User: A phenylalanine sits on a helix of the target, an acyl carrier protein from Planctomycetota, amid aliphatic and charged side chains. How does this 85-residue minibinder meet that site?

Target: MAIPSQEEIFDKVREALVDALGVDEDEVTPTATLRGDLDAESIDFLDIVFRLEKAFDIKIERGELIPMDVLEDASYVSDGKVNAAGISKLKERMPFADLSGFEADPNVQNLGNQLTVQDMCNFVEYKLKKA

Starting binder: MSYMEAARVLSVDENFRWLIQQARRARKGEISMRDLIYNVERIIRYFEARAGGDPDILEHIRQLKALLEFLQEEHEEMERRRRAQ

Modelled complex:
Amino acid sequence: MAIPSQEEIFDKVREALVDALGVDEDEVTPTATLRGDLDAESIDFLDIVFRLEKAFDIKIERGELIPMDVLEDASYVSDGKVNAAGISKLKERMPFADLSGFEADPNVQNLGNQLTVQDMCNFVEYKLKKA
Amino acid sequence: MSYMEAARVLSVDENFRWLIQQARRARKGEISMRDLIYNVERIIRYFEARAGGDPDILEHIRQLKALLEFLQEEHEEMERRRRAQ
């Protein structure tokens, strides 16, 4: 299966977000955060993931977008903060995401709040190359 | 339209999207979260009995089970918030 262009990926991701969240197309910019800027809630992420699976003919397993098993592992997390080994593990698991902001203040609760539309596009591309 | 009627007459994709909308309504208190959970369990059993190895039905079951897990966690969270108030 041919990998779509970055523009095609963005257009389909935008369509999925508009359909799932009821936002305007103009609100869906690469730097917009899903939770903060687009007002996504927990159920919306489930809806978005399945819409992406269908749009791109991919399977997204639990933990691929946000690896909660790492965030719940005491060897990586202490007092709500991810240690250096945990940061390294997250970079392995999330090569599609820019974790630089998270590294500056690695509170567990911040990881999911920083995901942007561009991160979602990069995630889709990552999944397509891995298939 | 009732939950089981929706399961019988809608395509698997339409059924899932319809249930997502019911989940949004339940989170707003417009319909019963407990009733929704009960009926998603019934729908899963309905499709499990009829799957026969059909990959589209098996995929739908996978999606329904993910939804059920989400609803159960949400219901517990809603009950915790209610008691705290």
């Amino acid at each position: 299966m041919a990998i779509p262009s970055q523009e095609e990926i963005f257009d389909k991701v935008r369509e999925a977000l508009v359909d799932a969240l009821g936002v305007d197309e103009d609100e869906v910019t690469p730097t917009a955060t899903l939770r903060g800027d687009l007002d996504a809630e927990s159920i919306d992420f489930l809806d978005i993931v399945f819409r992406l699976e269908k749009a791109f003919d991919i399977k997204i397993e639990r933990g691929e977008l946000i690896p909660m098993d790492v965030l719940e592992d005491a060897s990586y997390v202490s007092d709500g903060k991810v240690n250096a080994a945990g940061i390294s593990k997250l970079k392995e698991r999330m090569p599609f995401a820019d974790l630089s902001g998270f590294e500056a203040d690695p509170n567990v609760q911040n990881l999911g709040n920083q995901l942007t539309v561009q991160d979602m596009c990069n995630f889709v591309e990552y999944k397509l190359k891995k298939a | 339209m009732s939950y089981m009627e929706a399961a019988r007459v809608l395509s698997v994709d339409e059924n899932f999207r319809w249930l997502i909308q019911q989940a949004r309504r339940a989170r707003k208190g417009e319909i019963s979260m407990r009733d929704l959970i009960y009926n998603v369990e019934r729908i899963i059993r309905y499709f499990e009995a009829r799957a026969g190895g059909d990959p589209d039905i098996l995929e739908h079951i996978r999606q329904l089970k993910a939804l059920l897990e989400f609803l159960q966690e949400e219901h517990e969270e809603m009950e915790r918030r209610r008691r705290a108030q």

Reply: Binder helices 2 and 4 cover that phenylalanine, F50, along with target I43 and L46, and form salt bridges around them. All structures and binding effects here are computed from modelled interfaces, not measured. Each candidate is compared with the parent sequence, meaning the best design so far.

User: Binder L67, on helix 4, rests against target L46. Is L67W predicted to strengthen or weaken binding?

Reply: It is predicted to weaken it greatly. The candidate cannot be placed on the target with confidence, so crowding by the larger ring is only a possible explanation.

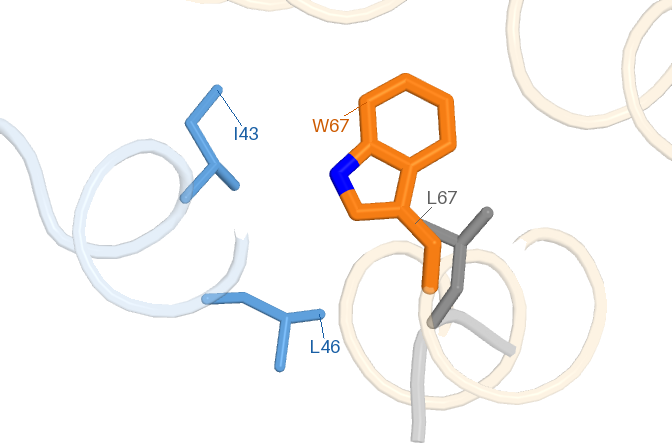
L67W is shown with the old side chain in gray, the new one in orange, and target I43 and L46 in blue. These views use one predicted model apiece and draw its polar contacts as dashes; the discussion ignores those that don't recur across predictions.

User: Binder F70, on helix 4, touches target S42 and I43. Does F70R leave predicted affinity intact?

Reply: Yes, it is essentially unchanged. Arginine hydrogen-bonds to S42 and still meets I43, so its long side chain may stand in for the ring. Neutral substitutions like this are not carried forward.

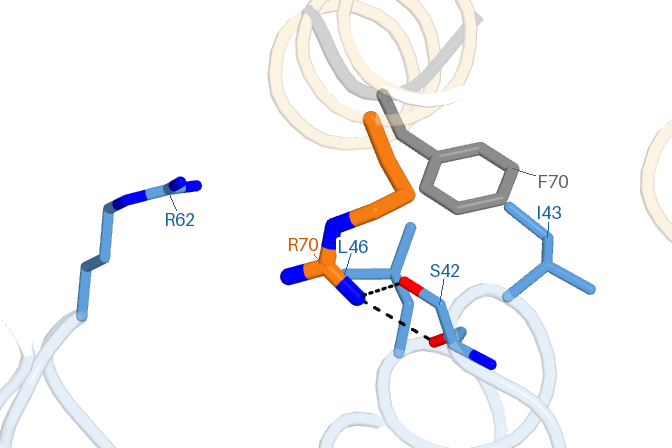
F70R is shown with target S42, I43, L46 and R62.

User: Binder R62, on helix 4, forms a salt bridge with target E53 but lies near positive target K59. Is R62Y an expected improvement or a liability?

Reply: Neither; it is predicted to be neutral. Tyrosine only grazes those residues. Binder I20 and R24 also lose their contacts with target D47, and binder E59 its bridge to K59. Reduced repulsion may offset these losses.

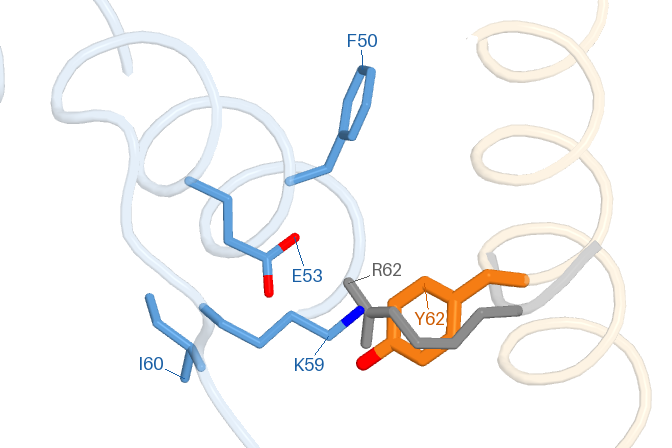
R62Y appears beside target F50, E53, K59 and I60.

User: Binder D13, on helix 2, lies against target K54 in a salt bridge. Is D13G predicted to strengthen or weaken binding?

Reply: Neither; predicted binding stays about the same. Glycine makes no lasting contact, and binder I20 and R24 again let go of target D47, suggesting these interactions are dispensable here.

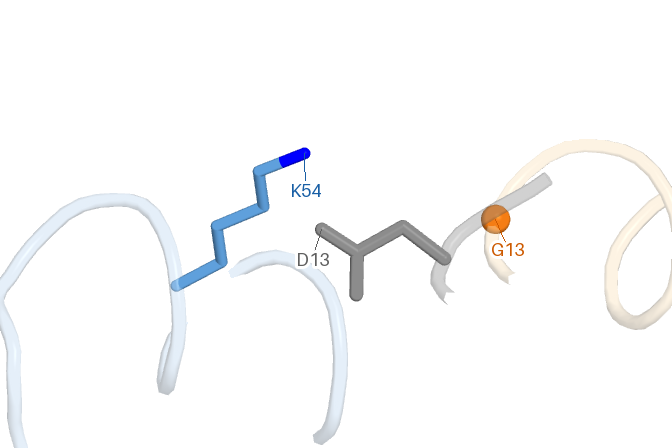
D13G is shown with target K54.

User: Binder I20, on helix 2, contacts target I43 and D47. Does modelled affinity survive I20T?

Reply: Yes, it is about level. Threonine keeps only I43. Binder R24 loses its links to target A20 and D47, while binder F16 gains target L46, which may compensate.

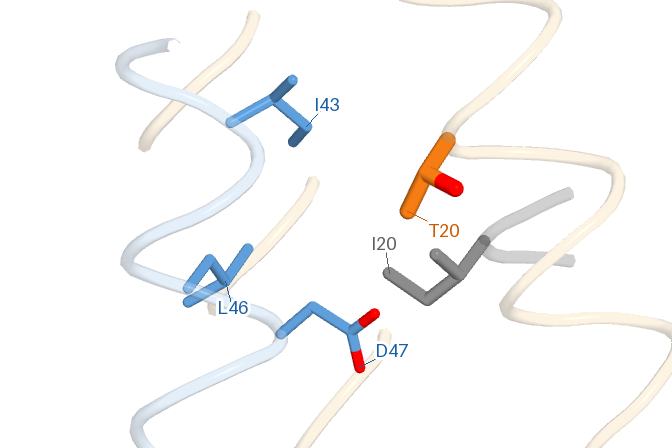
I20T appears with target I43, L46 and D47.

User: Binder R27, on helix 2, lies against target E41 and I43, forming a salt bridge with E41. Does R27L improve predicted binding, or is it a liability?

Reply: It improves predicted binding and enters the parent sequence. Leucine gives up E41 but keeps I43, which binder R24 now touches too. Nonpolar cover for I43 seems worth more than that salt bridge.

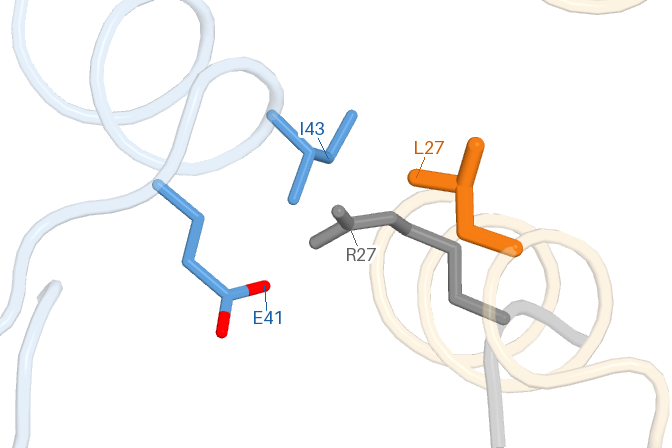
R27L is shown with target E41 and I43.

User: Binder F16, on helix 2, meets target F50. Should we expect F16Y to strengthen or weaken binding?

Reply: Neither; computed binding is similar. Tyrosine keeps F50, binder D13 and R17 join it there, and binder Q63 hydrogen-bonds to target E53. However, binder A66 loses F50 and binder L67 loses target L46, so the changes may cancel.

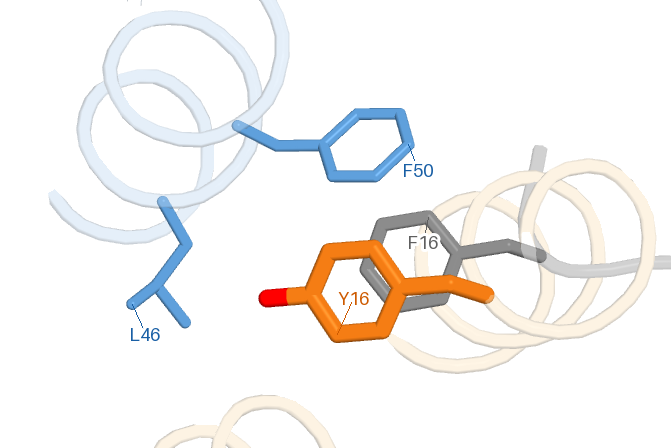
F16Y appears beside target L46 and F50.

User: Does F16M, at that same contact with target F50, leave predicted affinity unchanged?

Reply: No, predicted affinity actually increases, and F16M joins R27L in the parent sequence. Methionine holds F50, and binder I20 now reaches it too. A flexible chain may fit around the target's ring better than either aromatic residue does.

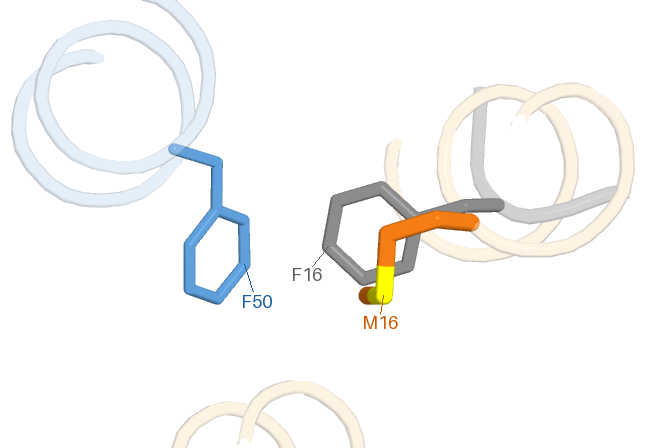
F16M is shown with target F50.

User: Binder R24, on helix 2, bridges to target D44 and D47, touches I43 and hydrogen-bonds to the target's A20 backbone. Is R24N a predicted improvement or a liability?

Reply: It is predicted to be a severe liability. Asparagine keeps no stable target contact, probably because it lacks both arginine's reach and its charge.

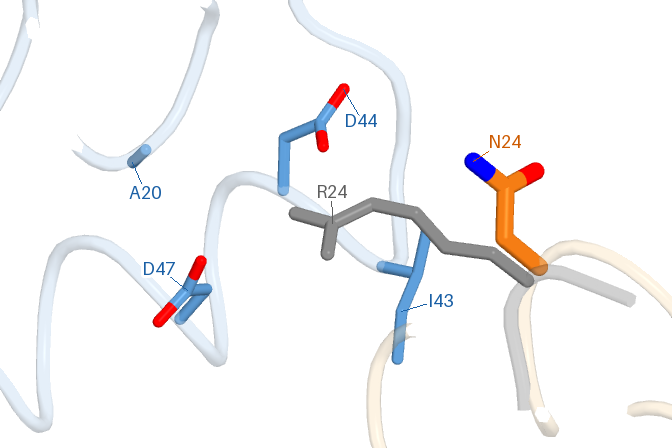
R24N appears with target A20, I43, D44 and D47.

User: Binder L27 touches target I43, while binder F70 now covers target S42, I43 and L46. Is L27I+F70D predicted to strengthen or weaken binding?

Reply: It is predicted to weaken it sharply. Isoleucine retains I43, aspartate trades the ring's contacts for a salt bridge to target R62, and binder A66 loses target F50. Uncovering the nonpolar patch is a plausible cause, though neither substitution is tested alone.

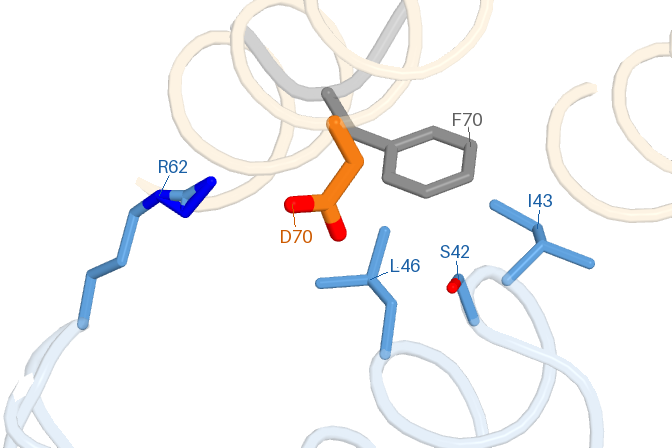
F70D is shown with target S42, I43, L46 and R62.

User: Back at binder R24, with its bridges to target D44 and D47, does R24E leave computed affinity intact?

Reply: No, computed affinity drops. Glutamate still touches target I43, but loses the bridges and backbone hydrogen bond and puts negative charge near D44. The remaining packing may explain why it suffers less than asparagine.

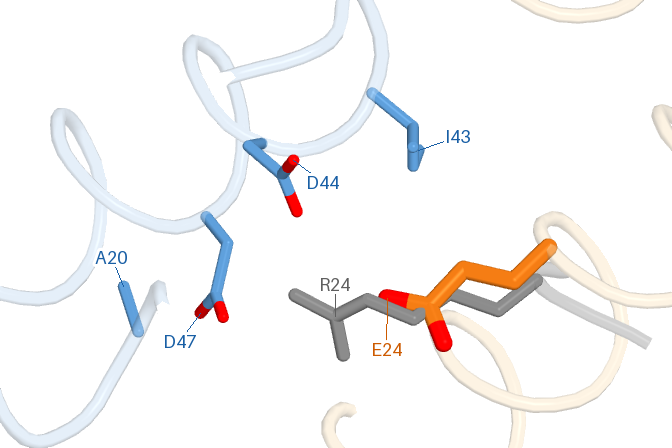
R24E appears beside target A20, I43, D44 and D47.

User: Binder Q63, on helix 4, leans on target F50. Is Q63F expected to improve binding or impair it?

Reply: It is expected to impair it badly. Phenylalanine contacts target L46 and F50, and binder E59 also reaches F50. Yet binder I20 loses F50, binder R24 loses target I43, and E59 loses its bridge to target K59. The rigid ring may gain its contacts by unsettling the wider interface.

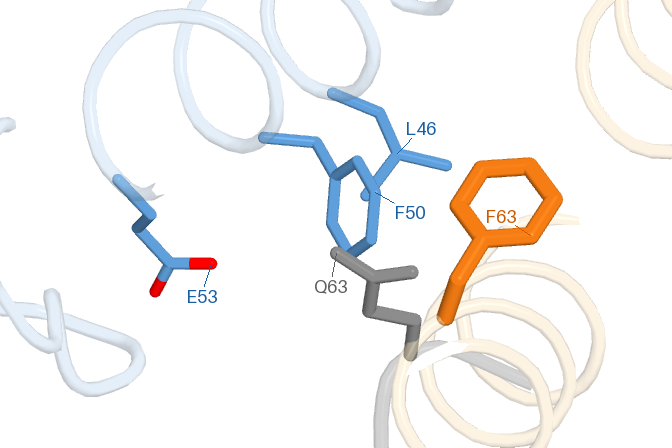
Q63F is shown with target L46, F50 and E53.

User: Binder F70 sits over target S42, I43 and L46. Is F70W predicted to tighten or loosen binding?

Reply: It is predicted to loosen it. Tryptophan keeps those partners and adds a hydrogen bond to S42, so the contacts do not explain the decline.

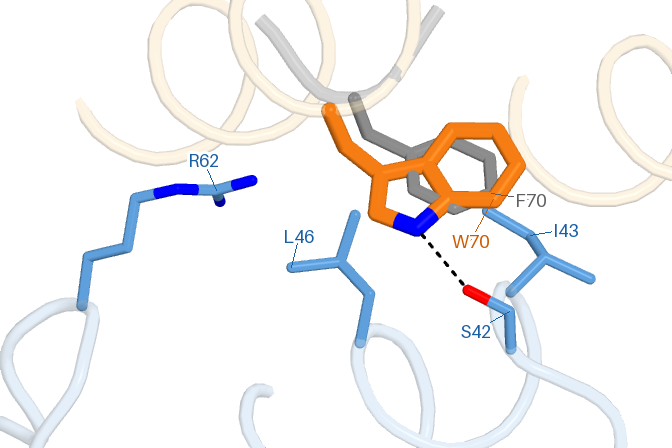
F70W appears with target S42, I43, L46 and R62.

User: On helix 4, binder E59 pairs with target K59 near negative target E53, and binder A66 touches target F50. Does E59N+A66M leave modelled affinity where it is?

Reply: No, modelled affinity rises, and both substitutions enter the parent sequence. Asparagine only brushes K59, while methionine spans target F50 and R62. Binder D13 settles against target K54, binder R62 against K59, and binder Q63 hydrogen-bonds to E53. Fuller packing and less repulsion could both help, but their shares cannot be separated.

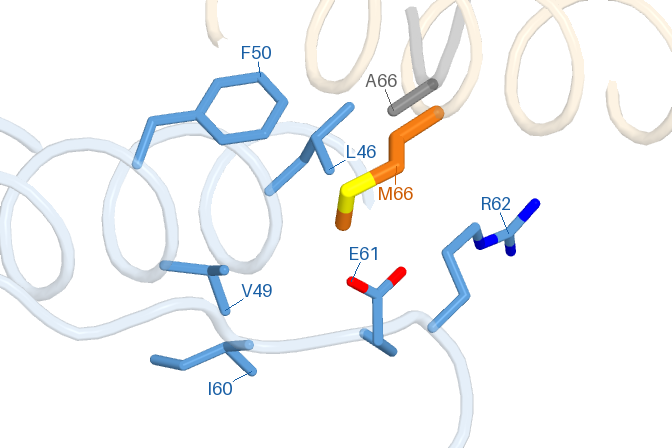
A66M is shown with target L46, V49, F50, I60, E61 and R62.

User: Binder F70 still covers target S42, I43 and L46. Does F70L improve predicted binding, or is it a liability?

Reply: Neither; the prediction is neutral, so F70 stays. Leucine keeps the same partners, binder M66 gains target L46, and binder R62 hydrogen-bonds to the backbone of target I60. An aromatic ring appears unnecessary here.

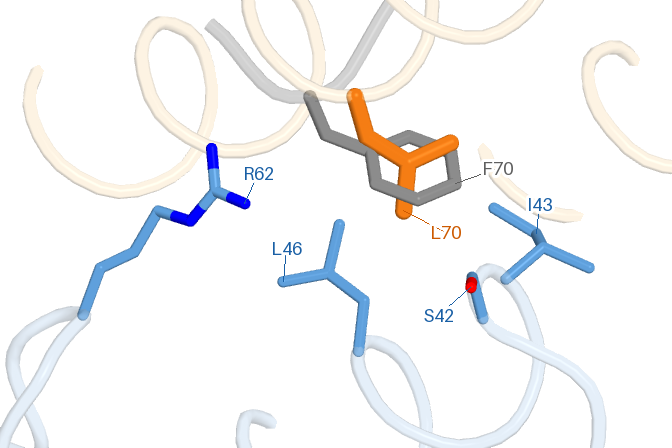
F70L appears beside target S42, I43, L46 and R62.

User: Binder E73, on helix 4, forms a salt bridge with target R62. Is E73I predicted to strengthen or weaken binding?

Reply: Neither; predicted binding hardly moves. Isoleucine has no persistent target contact. Binder E69 also pairs with target R62, perhaps making this bridge redundant.

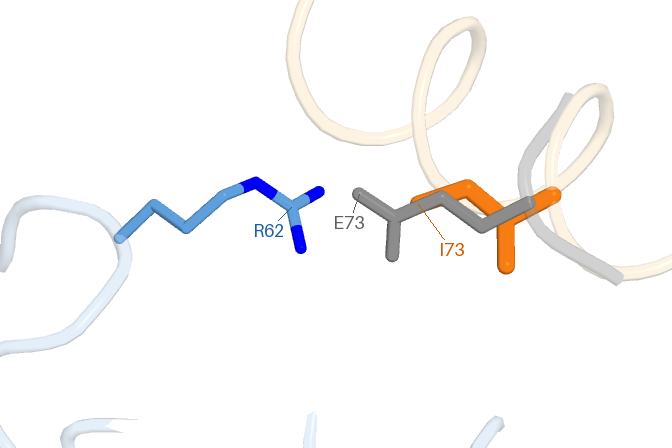
E73I is shown with target R62.

User: Does E73D, shortening that same partner of target R62, leave expected affinity intact?

Reply: Yes, expected affinity holds, and E73 stays. Aspartate preserves the bridge, but since isoleucine does as well without it, the position probably contributes little.

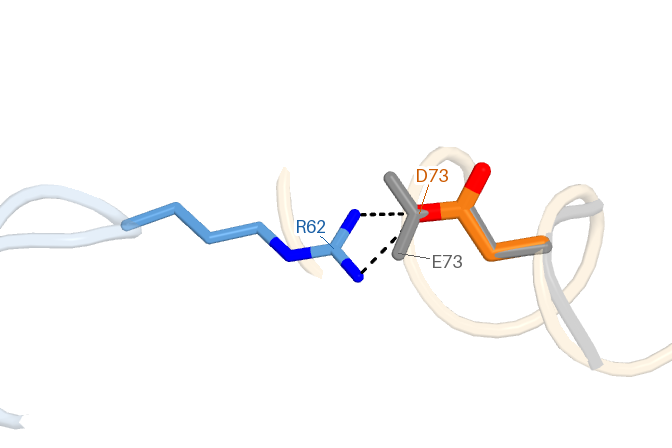
E73D appears with target R62.

User: Which candidate ranks best overall?

Reply: The one carrying F16M+R27L+E59N+A66M. Its predicted binding is far better than the starting design's, and its interface is modelled with confidence.

Final binder: MSYMEAARVLSVDENMRWLIQQARRALKGEISMRDLIYNVERIIRYFEARAGGDPDILNHIRQLKMLLEFLQEEHEEMERRRRAQ

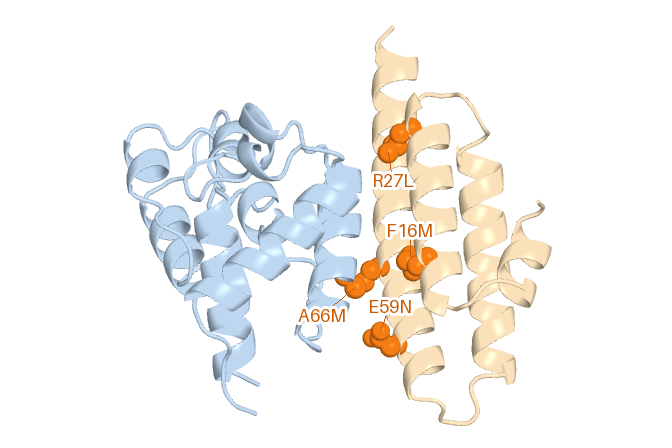
The whole final complex shows the target in pale blue and the binder in pale orange, with side chains that differ from the start as orange spheres.

User: What does this target want from a binder?

Reply: The predictions favor nonpolar cover over target I43, L46 and F50, mostly from aliphatic side chains. Binder M16, I20 and M66 surround F50, although the support for M66 comes only together with N59. Binder A23 and L27 cover I43, and binder L67 meets L46. Binder position 70 accepts phenylalanine, leucine or, in the starting background, arginine, all of which keep contact with I43.

Among the polar residues, the predictions favor arginine at binder position 24, long and positive enough to engage target D44 and D47, and glutamine over phenylalanine at 63. The salt bridges from binder positions 13, 62 and 73 each appear expendable.

They disfavor asparagine or glutamate at binder position 24, and probably aspartate at 70, seen only alongside L27I. They also warn against extra aromatic bulk at 63, 67 and 70, where a larger ring lowers predicted binding even when it adds contacts of its own.